# Shaping a nanobody interface through substitutions

The target is a glyoxalase-like domain-containing protein from Virgisporangium.

Target sequence, possibly a single domain: MDEIGEWVVIAEARRPSDARSDALNWFTEAGFTLNPQPGRAGFGVEGVDDEQIRVDALFNGTWWRVSLRRDAMP

Starting nanobody, numbered sequentially rather than by an antibody scheme: QVQLQESGGGLVQPGGSLRLSCAASGSNLDILMAGWYRQTPGNQRELVATIGTSGSTNYADSLKGRFTISRENAENTVYLQMNSLKPEDTAIYYCKYAILRPSNRLTSYWGQGTQVTVSS

Predicted starting complex, target first:
């Protein structure tokens, strides 16, 4: 099975807290409802599976990226 | 090269209507989300409405029912229909496009803004 090749980077930052905050703002602007129970990424989004959100630490943790799988885009 | 052109702003009396347009220039644009924001002096830019590729819409709670966002995919154009305008709707209105770049990064592009003034 091929990996879903269309991961969309919705936020990235030097600090994980900044990348997370930017991603949450993006979801809110796009009309999603945040889940009261956090997922693996430290937050959940109603209607979006944990497997559809990815958080990556790059360059030995000096850069952080939040990605959303294309099939979860609104 | 992507450029956004806003139009349709102006002076209107209370109770009136305006239709804002925002056209994106460029070919093969992968526009995943578009929206309208507004800003008054001394305040942060606030969300008005967004629309996704599926046509899903989201509106700021205080504006729902008076404003309608729509998009025409064939022309890379998004619209904001504003009805029952009130003086507190006076602001600079900005369009924003979220476009997927070849690096799979979602990049925001902003228009220059169009003034809407609601006054007698």
């Amino acid at each position: 099975m091929d990996e879903i090749g269309e991961w969309v980077v919705i936020a990235e930052a030097r600090r994980p807290s900044d990348a997370r905050s930017d991603a949450l703002n993006w979801f809110t602007e796009a009309g999603f409802t945040l889940n009261p129970q956090p997922g693996r990424a430290g937050f959940g989004v109603e209607g979006v599976d944990d497997e559809q959100i990815r958080v990556d630490a790059l360059f030995n943790g000096t850069w952080w990226r939040v990605s959303l799988r294309r099939d979860a885009m609104p | 090269q992507v450029q956004l052109q806003e139009s349709g702003g102006g002076l209107v009396q209370p109770g009136g209507s305006l239709r804002l347009s925002c056209a994106a220039s460029g070919s093969n644009l992968d526009i995943l989300m578009a929206g309208w924001y507004r800003q008054t002096p001394g305040n942060q830019r606030e969300l008005v409405a967004t629309i996704g590729t599926s046509g899903s819409t989201n509106y700021a709670d205080s504006l729902k029912g008076r404003f309608t966002i729509s998009r025409e995919n064939a022309e890379n154009t998004v619209y904001l229909q504003m009805n029952s305008l009130k003086p507190e709707d006076t602001a600079i209105y900005y369009c924003k496009y979220a476009i997927l770049r070849p690096s799979n990064r979602l990049t925001s592009y902003w228009g220059q803004g169009t003034q809407v003034t609601v006054s007698s």

Every structure and ranking here comes from computer prediction of the interface, with nothing measured in a lab.

## 1. What do Thr53Ser and Ser54Asn do in the binder's CDR2 loop?

The pair ranks higher than the starting design and becomes the baseline. Thr53 hydrogen-bonds to the backbone of the target's Pro74, whereas Ser53 only grazes that residue, as position 54 does before and after. The binder's Met33 now rests against Pro74, and its Tyr37 moves a hydrogen bond to the backbone of the target's Glu29. These mixed changes do not clearly explain the gain.

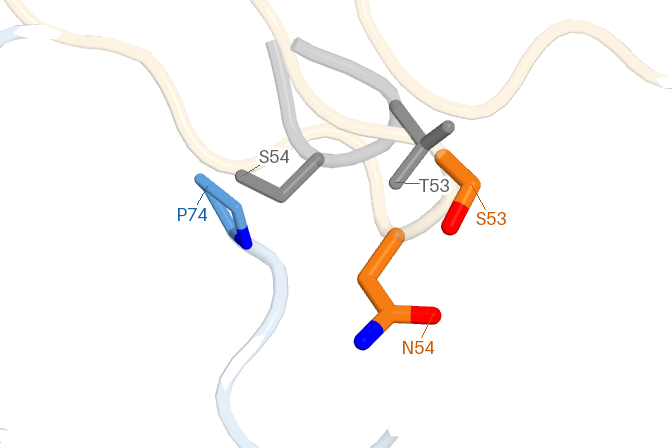
Thr53Ser and Ser54Asn beside the target's Pro74, with old side chains gray, new ones orange and target residues blue. The close-ups each come from a single predicted structure, whose polar contacts are dashed; only those that persist from model to model count as bonds in the text.

## 2. How does the binder fare with Leu32Ile, Met33Phe and Gly52Ala?

It ranks higher, and all three substitutions carry forward. In a shifted pose, Ile32 in CDR1 meets the target's Trp26, Met73 and Pro74, where leucine met Arg70 and Met73. Phe33 lies against Trp26, Glu29 and Ala30 on a target helix, where methionine touched Ala30 and Pro74. Ala52 just reaches the target's Ala30. Better hydrophobic cover of Trp26 is a plausible cause, though this step cannot divide the credit.

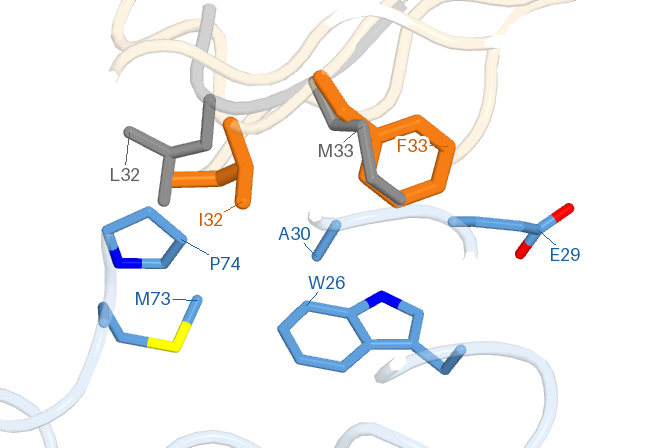
Leu32Ile and Met33Phe with the target's Trp26, Glu29, Ala30, Met73 and Pro74, the old binder laid onto the new pose.

## 3. What follows from Ser56Val in CDR2?

This substitution ranks higher and joins the baseline. Both serine and valine sit against the target's Gly31. Glycine leaves its backbone exposed, and a branched nonpolar side chain may cover it better. The gain comes despite the loss of a salt bridge between the binder's Lys96 and the target's Glu29.

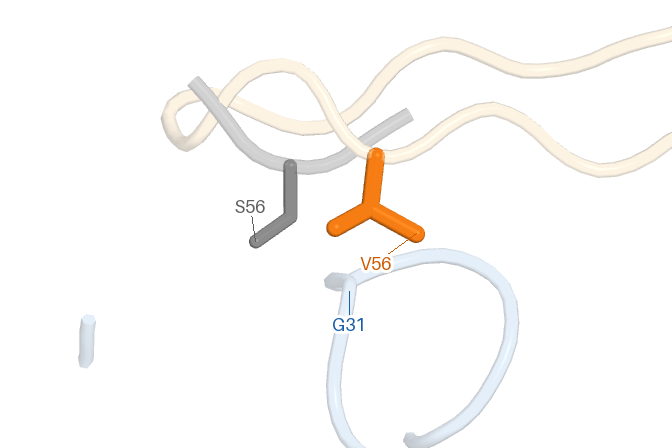
Ser56Val next to the target's Gly31.

## 4. Where do Thr50Ile and Asn104Arg leave the binder?

It ranks far lower, so the baseline stands. There, Thr50 in CDR2 leans on the target's Glu29, while Asn104 in CDR3 hydrogen-bonds to the target's Gly5 backbone and Arg70. The variant cannot be placed reliably. Arginine might repel Arg70, and isoleucine removes a hydroxyl beside an acidic residue, but both explanations are conjecture.

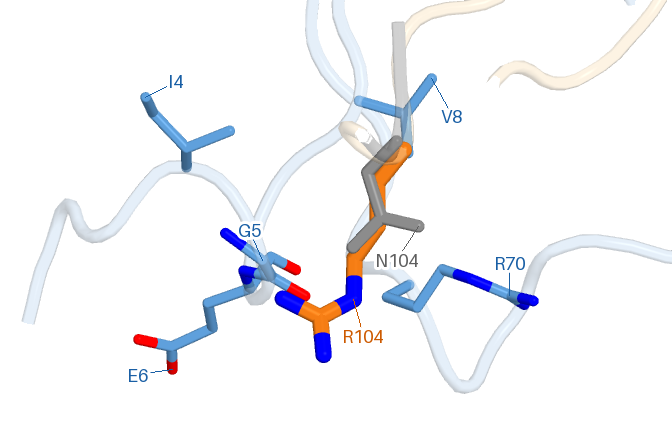
Asn104Arg laid onto the earlier pose, near the target's Gly5, Glu6 and Arg70.

## 5. What happens with Asp30Asn and Ser53Lys?

The design ranks higher, and both substitutions are kept. The binder's residue 30 only brushes the target's Arg70 in either form. Lys53, however, lies along the target's Pro74 and hydrogen-bonds to its backbone, where serine hardly reached. The binder's Asn104 also trades the target's Gly5 for a hydrogen bond to Glu6. Lysine's reach may be what helps, although it is not tested alone.

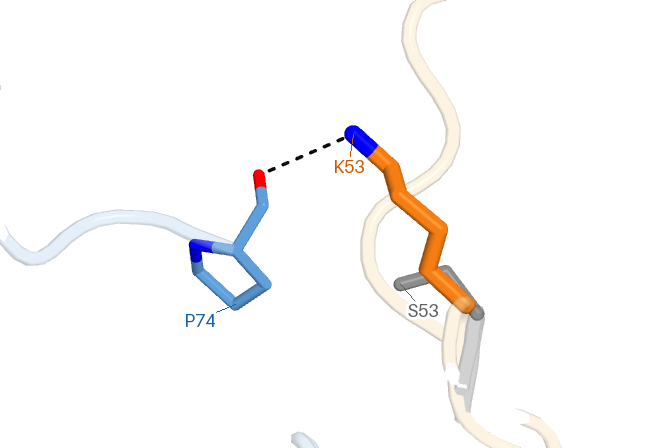
Ser53Lys beside the target's Pro74.

## 6. What is the effect of Phe33Val, Lys96Val and Leu106Arg?

Together they rank far lower and are dropped. In the baseline, Phe33 and the CDR3 residue Leu106 both touch the target's Trp26, with Leu106 also reaching its Ile10. Lys96 makes little contact. No dependable pose emerges for the variant, but shrinking one hydrophobic side chain and charging another probably spoils the fit around Trp26.

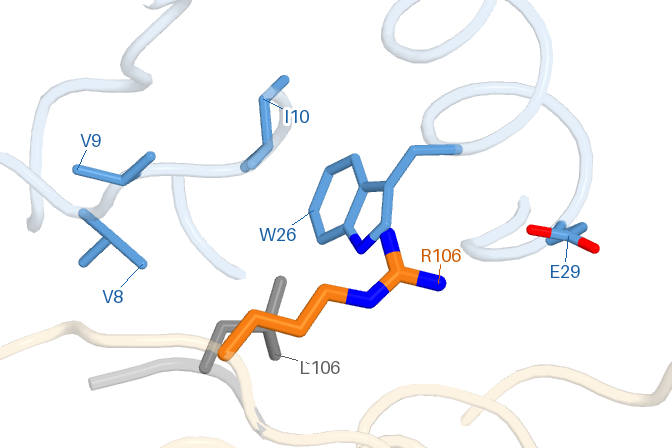
Leu106Arg laid onto the earlier pose, among the target's Val8, Val9, Ile10, Trp26 and Glu29.

## 7. How does Phe33Met, a return to the starting residue, compare?

It ranks far lower, and phenylalanine stays. Methionine still touches the target's Glu29 and Ala30 but misses Trp26, and the binder's Lys53 loses its hold on the target's Pro74. This substitution comes alone, so it shows that position 33 matters in its own right. A broad, rigid ring seems to span the helix surface in a way that a flexible chain does not.

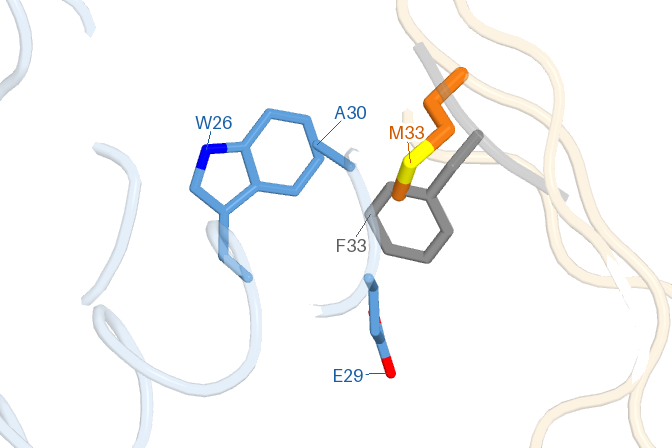
Phe33Met against the target's Trp26, Glu29 and Ala30.

## 8. What comes of Ile32Leu, Lys53Ser and Asn54Ser?

The combination ranks far lower and is set aside. In the baseline, Ile32 and Lys53 share the target's Pro74, and Asn54 hydrogen-bonds to the backbone of the target's Gly31. The variant's placement is too uncertain to show what survives. Each of these residues appears in an earlier baseline, which suggests that their worth depends on their neighbors.

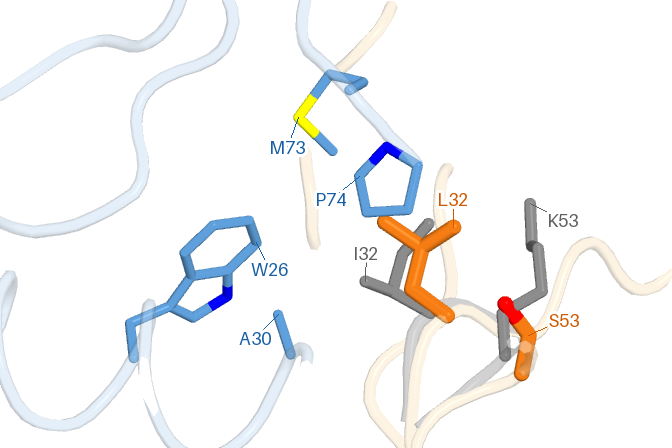
Ile32Leu and Lys53Ser laid onto the earlier pose, with the target's Trp26, Ala30, Met73 and Pro74.

## 9. What does Leu106Phe do in CDR3?

This single change ranks far lower, so leucine remains. Leu106 touches both Ile10 on a target strand and Trp26 on the helix, whereas phenylalanine keeps only Trp26. The binder's Leu100 also parts from the target's Met73. Both side chains are hydrophobic, so shape is the likely issue: a flat ring may not settle where leucine's forked tip does.

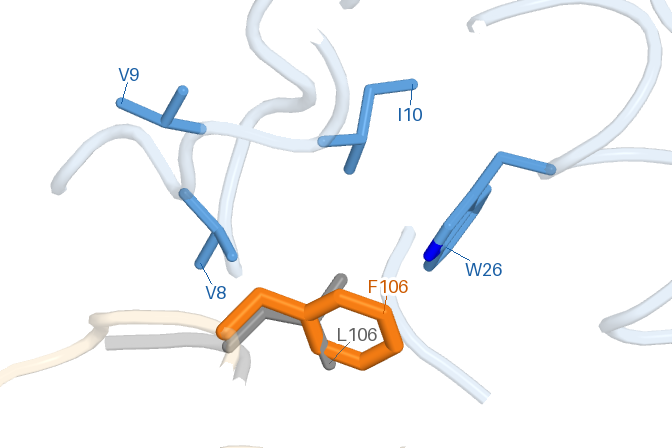
Leu106Phe with the target's Val8, Val9, Ile10 and Trp26.

## 10. How do Ile32Met, Ala52Val and Asn104Leu affect the ranking?

The variant ranks far lower, leaving the baseline unchanged. Met32 retains the target's Pro74 but not Trp26 or Met73, and Val52 meets the target's Gly31 instead of Ala30. Leu104 touches the target's Val8 but cannot make asparagine's hydrogen bonds to Glu6 and Arg70. Lost packing and lost polar contacts could both contribute.

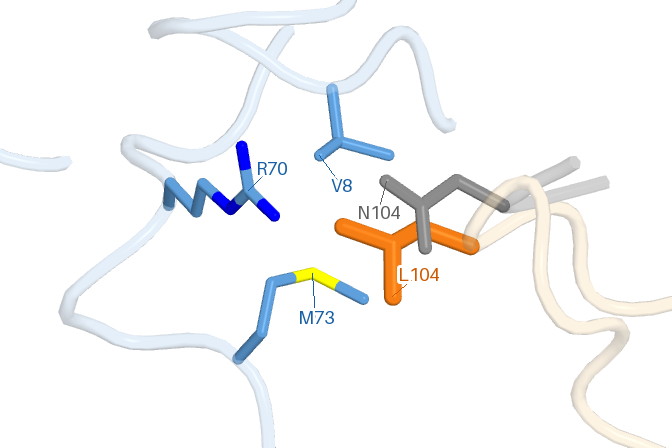
Asn104Leu near the target's Val8, Arg70 and Met73, the old binder laid onto the new pose.

## 11. What about Phe33Tyr with Asn104Asp?

This pair ranks lower and is not kept. Tyr33 gains a hydrogen bond to the target's Glu29 but gives up Trp26. Asp104 forms a salt bridge with the target's Arg70, yet also brings negative charge close to its Glu6. A neutral amide may suit this spot because it can bond to both of these oppositely charged neighbors, though either substitution could cause the drop.

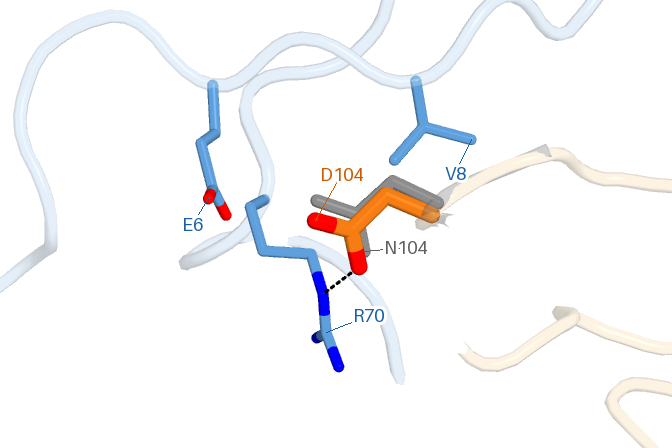
Asn104Asp with the target's Glu6, Val8 and Arg70.

## 12. Where does a binder with Ala52Asn and Leu106Gly rank?

It ranks far lower, and neither substitution is retained. The prediction gives no trustworthy arrangement to inspect. Glycine removes the side chain that touches the target's Ile10 and Trp26, while asparagine puts a larger, polar group where Ala52 meets the target's Ala30. Either could plausibly disrupt nonpolar packing.

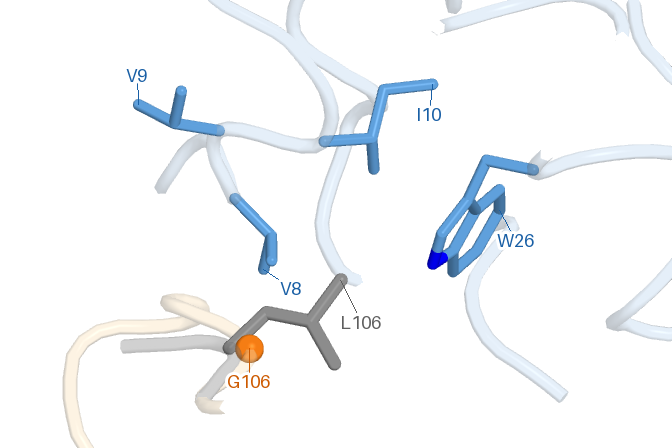
Leu106Gly laid onto the earlier pose, beside the target's Val8, Val9, Ile10 and Trp26.

## 13. What results from Asn54His and Leu106Val?

The result ranks lower, so the baseline holds. His54 has no lasting contact to replace asparagine's hydrogen bond to the target's Gly31. Val106 keeps the target's Trp26 and makes a backbone hydrogen bond with Val9, but loses Ile10. Valine may be too short to bridge strand and helix, although its effect cannot be separated from that of His54.

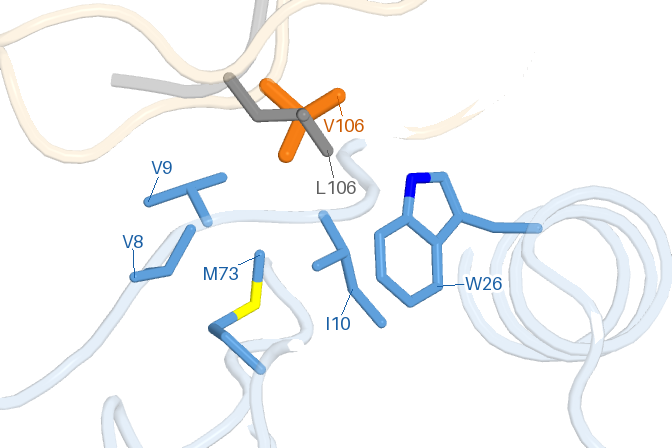
Leu106Val among the target's Val8, Val9, Ile10, Trp26 and Met73.

## 14. How do Ala52Leu and Asn104Arg fare together?

They rank far lower and are discarded. Leu52 still touches the target's Ala30, but the binder's Ile32 and Lys53 lose the target's Trp26 and Pro74, respectively. Arg104 gains a backbone bond to the target's Val9, while giving up the bonds to Glu6 and Arg70 and placing positive charge near the latter. Crowding and repulsion are both reasonable suspects.

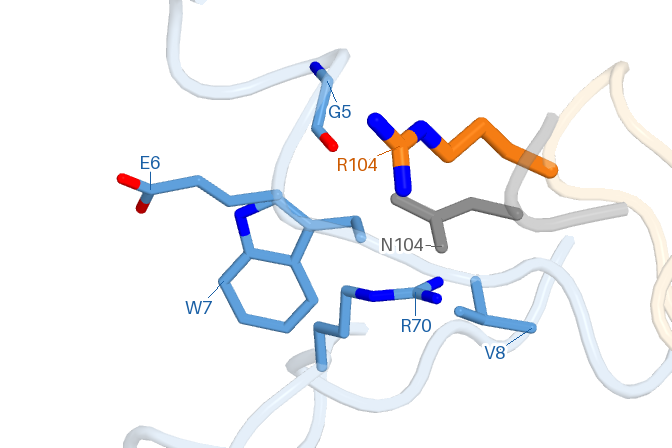
Asn104Arg with the target's Gly5, Glu6, Trp7, Val8 and Arg70.

## 15. What changes with Phe33Ser and Asn58Ser?

The design ranks far lower than the baseline, which stays in place. Ser33 only skims the target's Glu29 and Ala30 and does not reach Trp26. In CDR2, Ser58 loses asparagine's contact with the target's Thr28. Both substitutions shorten side chains facing the same helix, probably leaving it poorly covered.

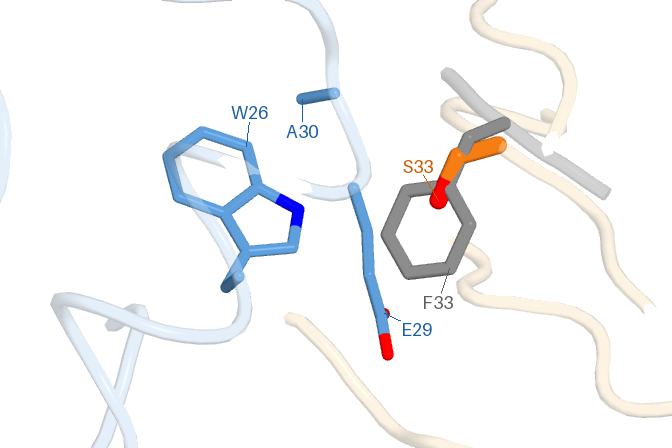
Phe33Ser facing the target's Trp26, Glu29 and Ala30.

## 16. What do Ile32Pro and Leu100Ile bring?

This variant ranks far lower and goes no further. Pro32 keeps the target's Met73 but loses Trp26 and Pro74, and proline may also constrain the CDR1 backbone. In CDR3, Ile100 retains leucine's contacts with the target's Val8 and Met73 but not Arg70. The binder's Ala52 and Lys53 lose contacts too, so the disturbance appears to spread into CDR2.

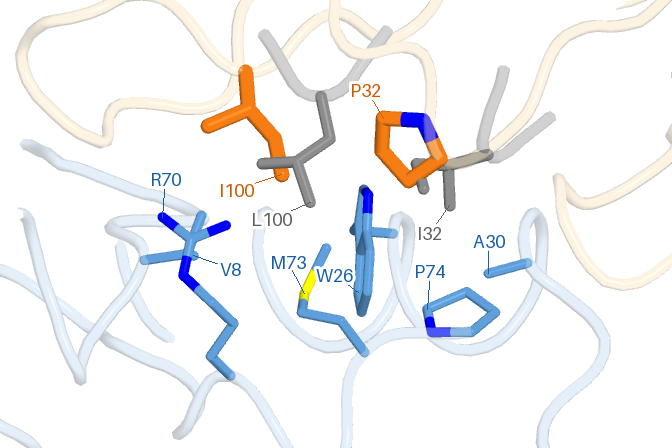
Ile32Pro and Leu100Ile with the target's Val8, Trp26, Ala30, Arg70, Met73 and Pro74.

## 17. How does the binder respond to Asn30Ser and Phe33Leu?

It ranks far lower, and both substitutions are left behind. Ser30 gives up only a faint contact with the target's Arg70. Leu33 keeps the target's Glu29 and Ala30, but neither it nor the binder's Ile32 now touches Trp26. The resemblance to step 7 suggests that losing the ring matters, though a contribution from Ser30 cannot be excluded.

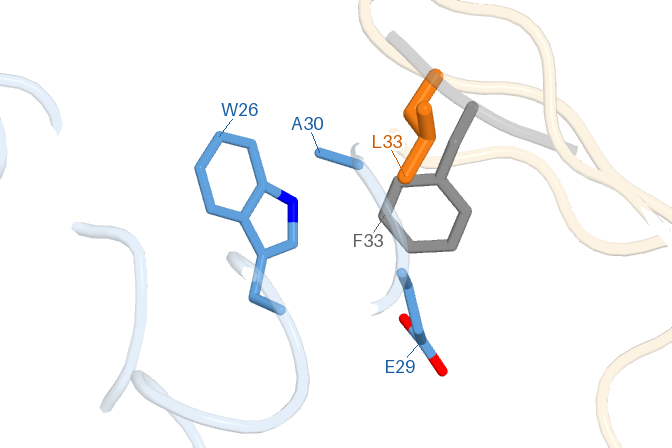
Phe33Leu beside the target's Trp26, Glu29 and Ala30.

## 18. What does Ala52Phe do on its own?

It ranks far lower, so alanine is retained. Alanine touches just the target's Ala30, while the ring also reaches the target's Phe32 and Pro74. However, the pose shifts, and the binder's Ile32 comes away from the target's Trp26 and Pro74. The larger side chain seems to win its own contacts by displacing more useful ones.

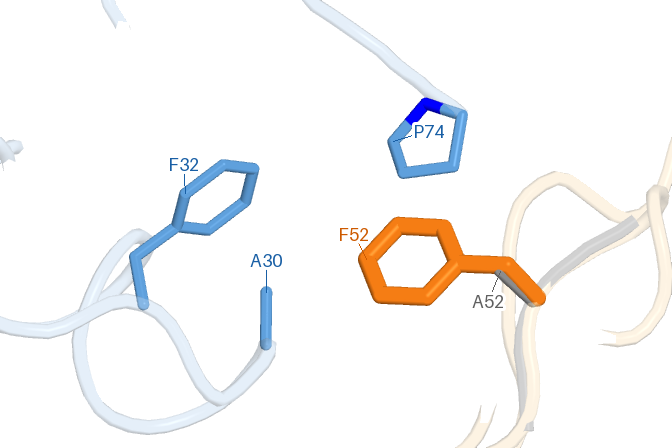
Ala52Phe with the target's Ala30, Phe32 and Pro74, the old binder laid onto the new pose.

## 19. What is the outcome of Ile32Arg with Leu100Ile?

The pair ranks far lower, and the baseline is unchanged. Without a reliable pose, the new contacts are unknown. Arginine would bring a long, charged side chain to where Ile32 sits among the target's Trp26, Met73 and Pro74, a likely mismatch. Leu100Ile, which loses the target's Arg70 in step 16, may share the responsibility.

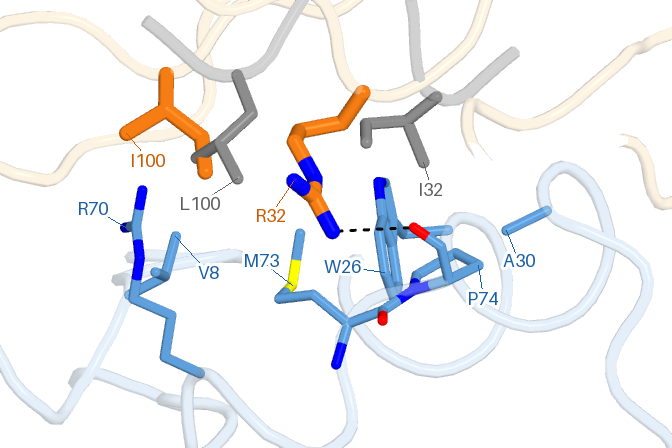
Ile32Arg and Leu100Ile near the target's Val8, Trp26, Ala30, Arg70, Met73 and Pro74.

## What this target wants from a binder

The best design is the baseline reached in step 5, which ranks far higher than the start and has a confidently predicted interface. It carries Asp30Asn, Leu32Ile, Met33Phe, Gly52Ala, Thr53Lys, Ser54Asn and Ser56Val.

Final sequence: QVQLQESGGGLVQPGGSLRLSCAASGSNLNIIFAGWYRQTPGNQRELVATIAKNGVTNYADSLKGRFTISRENAENTVYLQMNSLKPEDTAIYYCKYAILRPSNRLTSYWGQGTQVTVSS

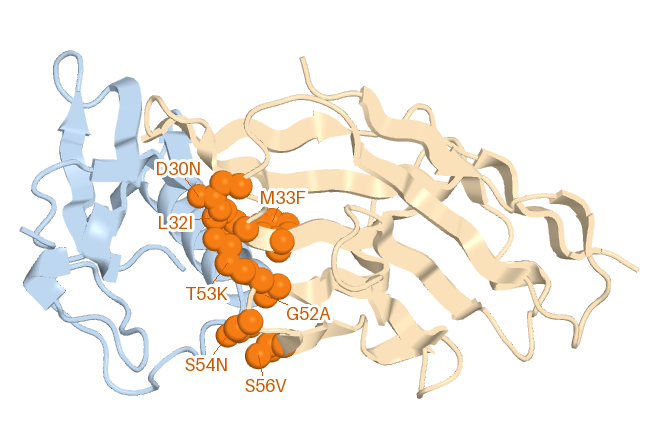
The whole final complex, with the target pale blue, the binder pale orange and side chains that differ from the start as orange spheres.

The predictions favor closely fitted hydrophobic side chains around the target's Trp26, supplied by the binder's Ile32, Phe33 and Leu106. Single substitutions give the firmest support to phenylalanine at 33 and leucine at 106. Ile32 changes only alongside other residues, as does Leu100, which extends the packing to the target's Val8, Arg70 and Met73.

In CDR2, they favor a small alanine at 52 against the target's Ala30 and valine at 56 over its Gly31. The polar positions are less firmly established. Lys53 and Asn54 bond to the target's backbone at Pro74 and Gly31, and in CDR3 a neutral Asn104 bonds to the target's Glu6 and Arg70. The framework residue Tyr37 hydrogen-bonds to the target's Glu29 but is never varied.

The predictions argue against bulk at binder position 52, charge at 32 or 104, and replacements at 32, 33 or 106 that give up the target's Trp26 or Ile10. An attractive new bond is not enough to justify a substitution: the salt bridge from the binder's Lys96 to the target's Glu29 and the backbone pairing with the target's Val9 both return in several lower-ranking variants. The favored designs keep the packing around Trp26 intact and fit their polar contacts around it.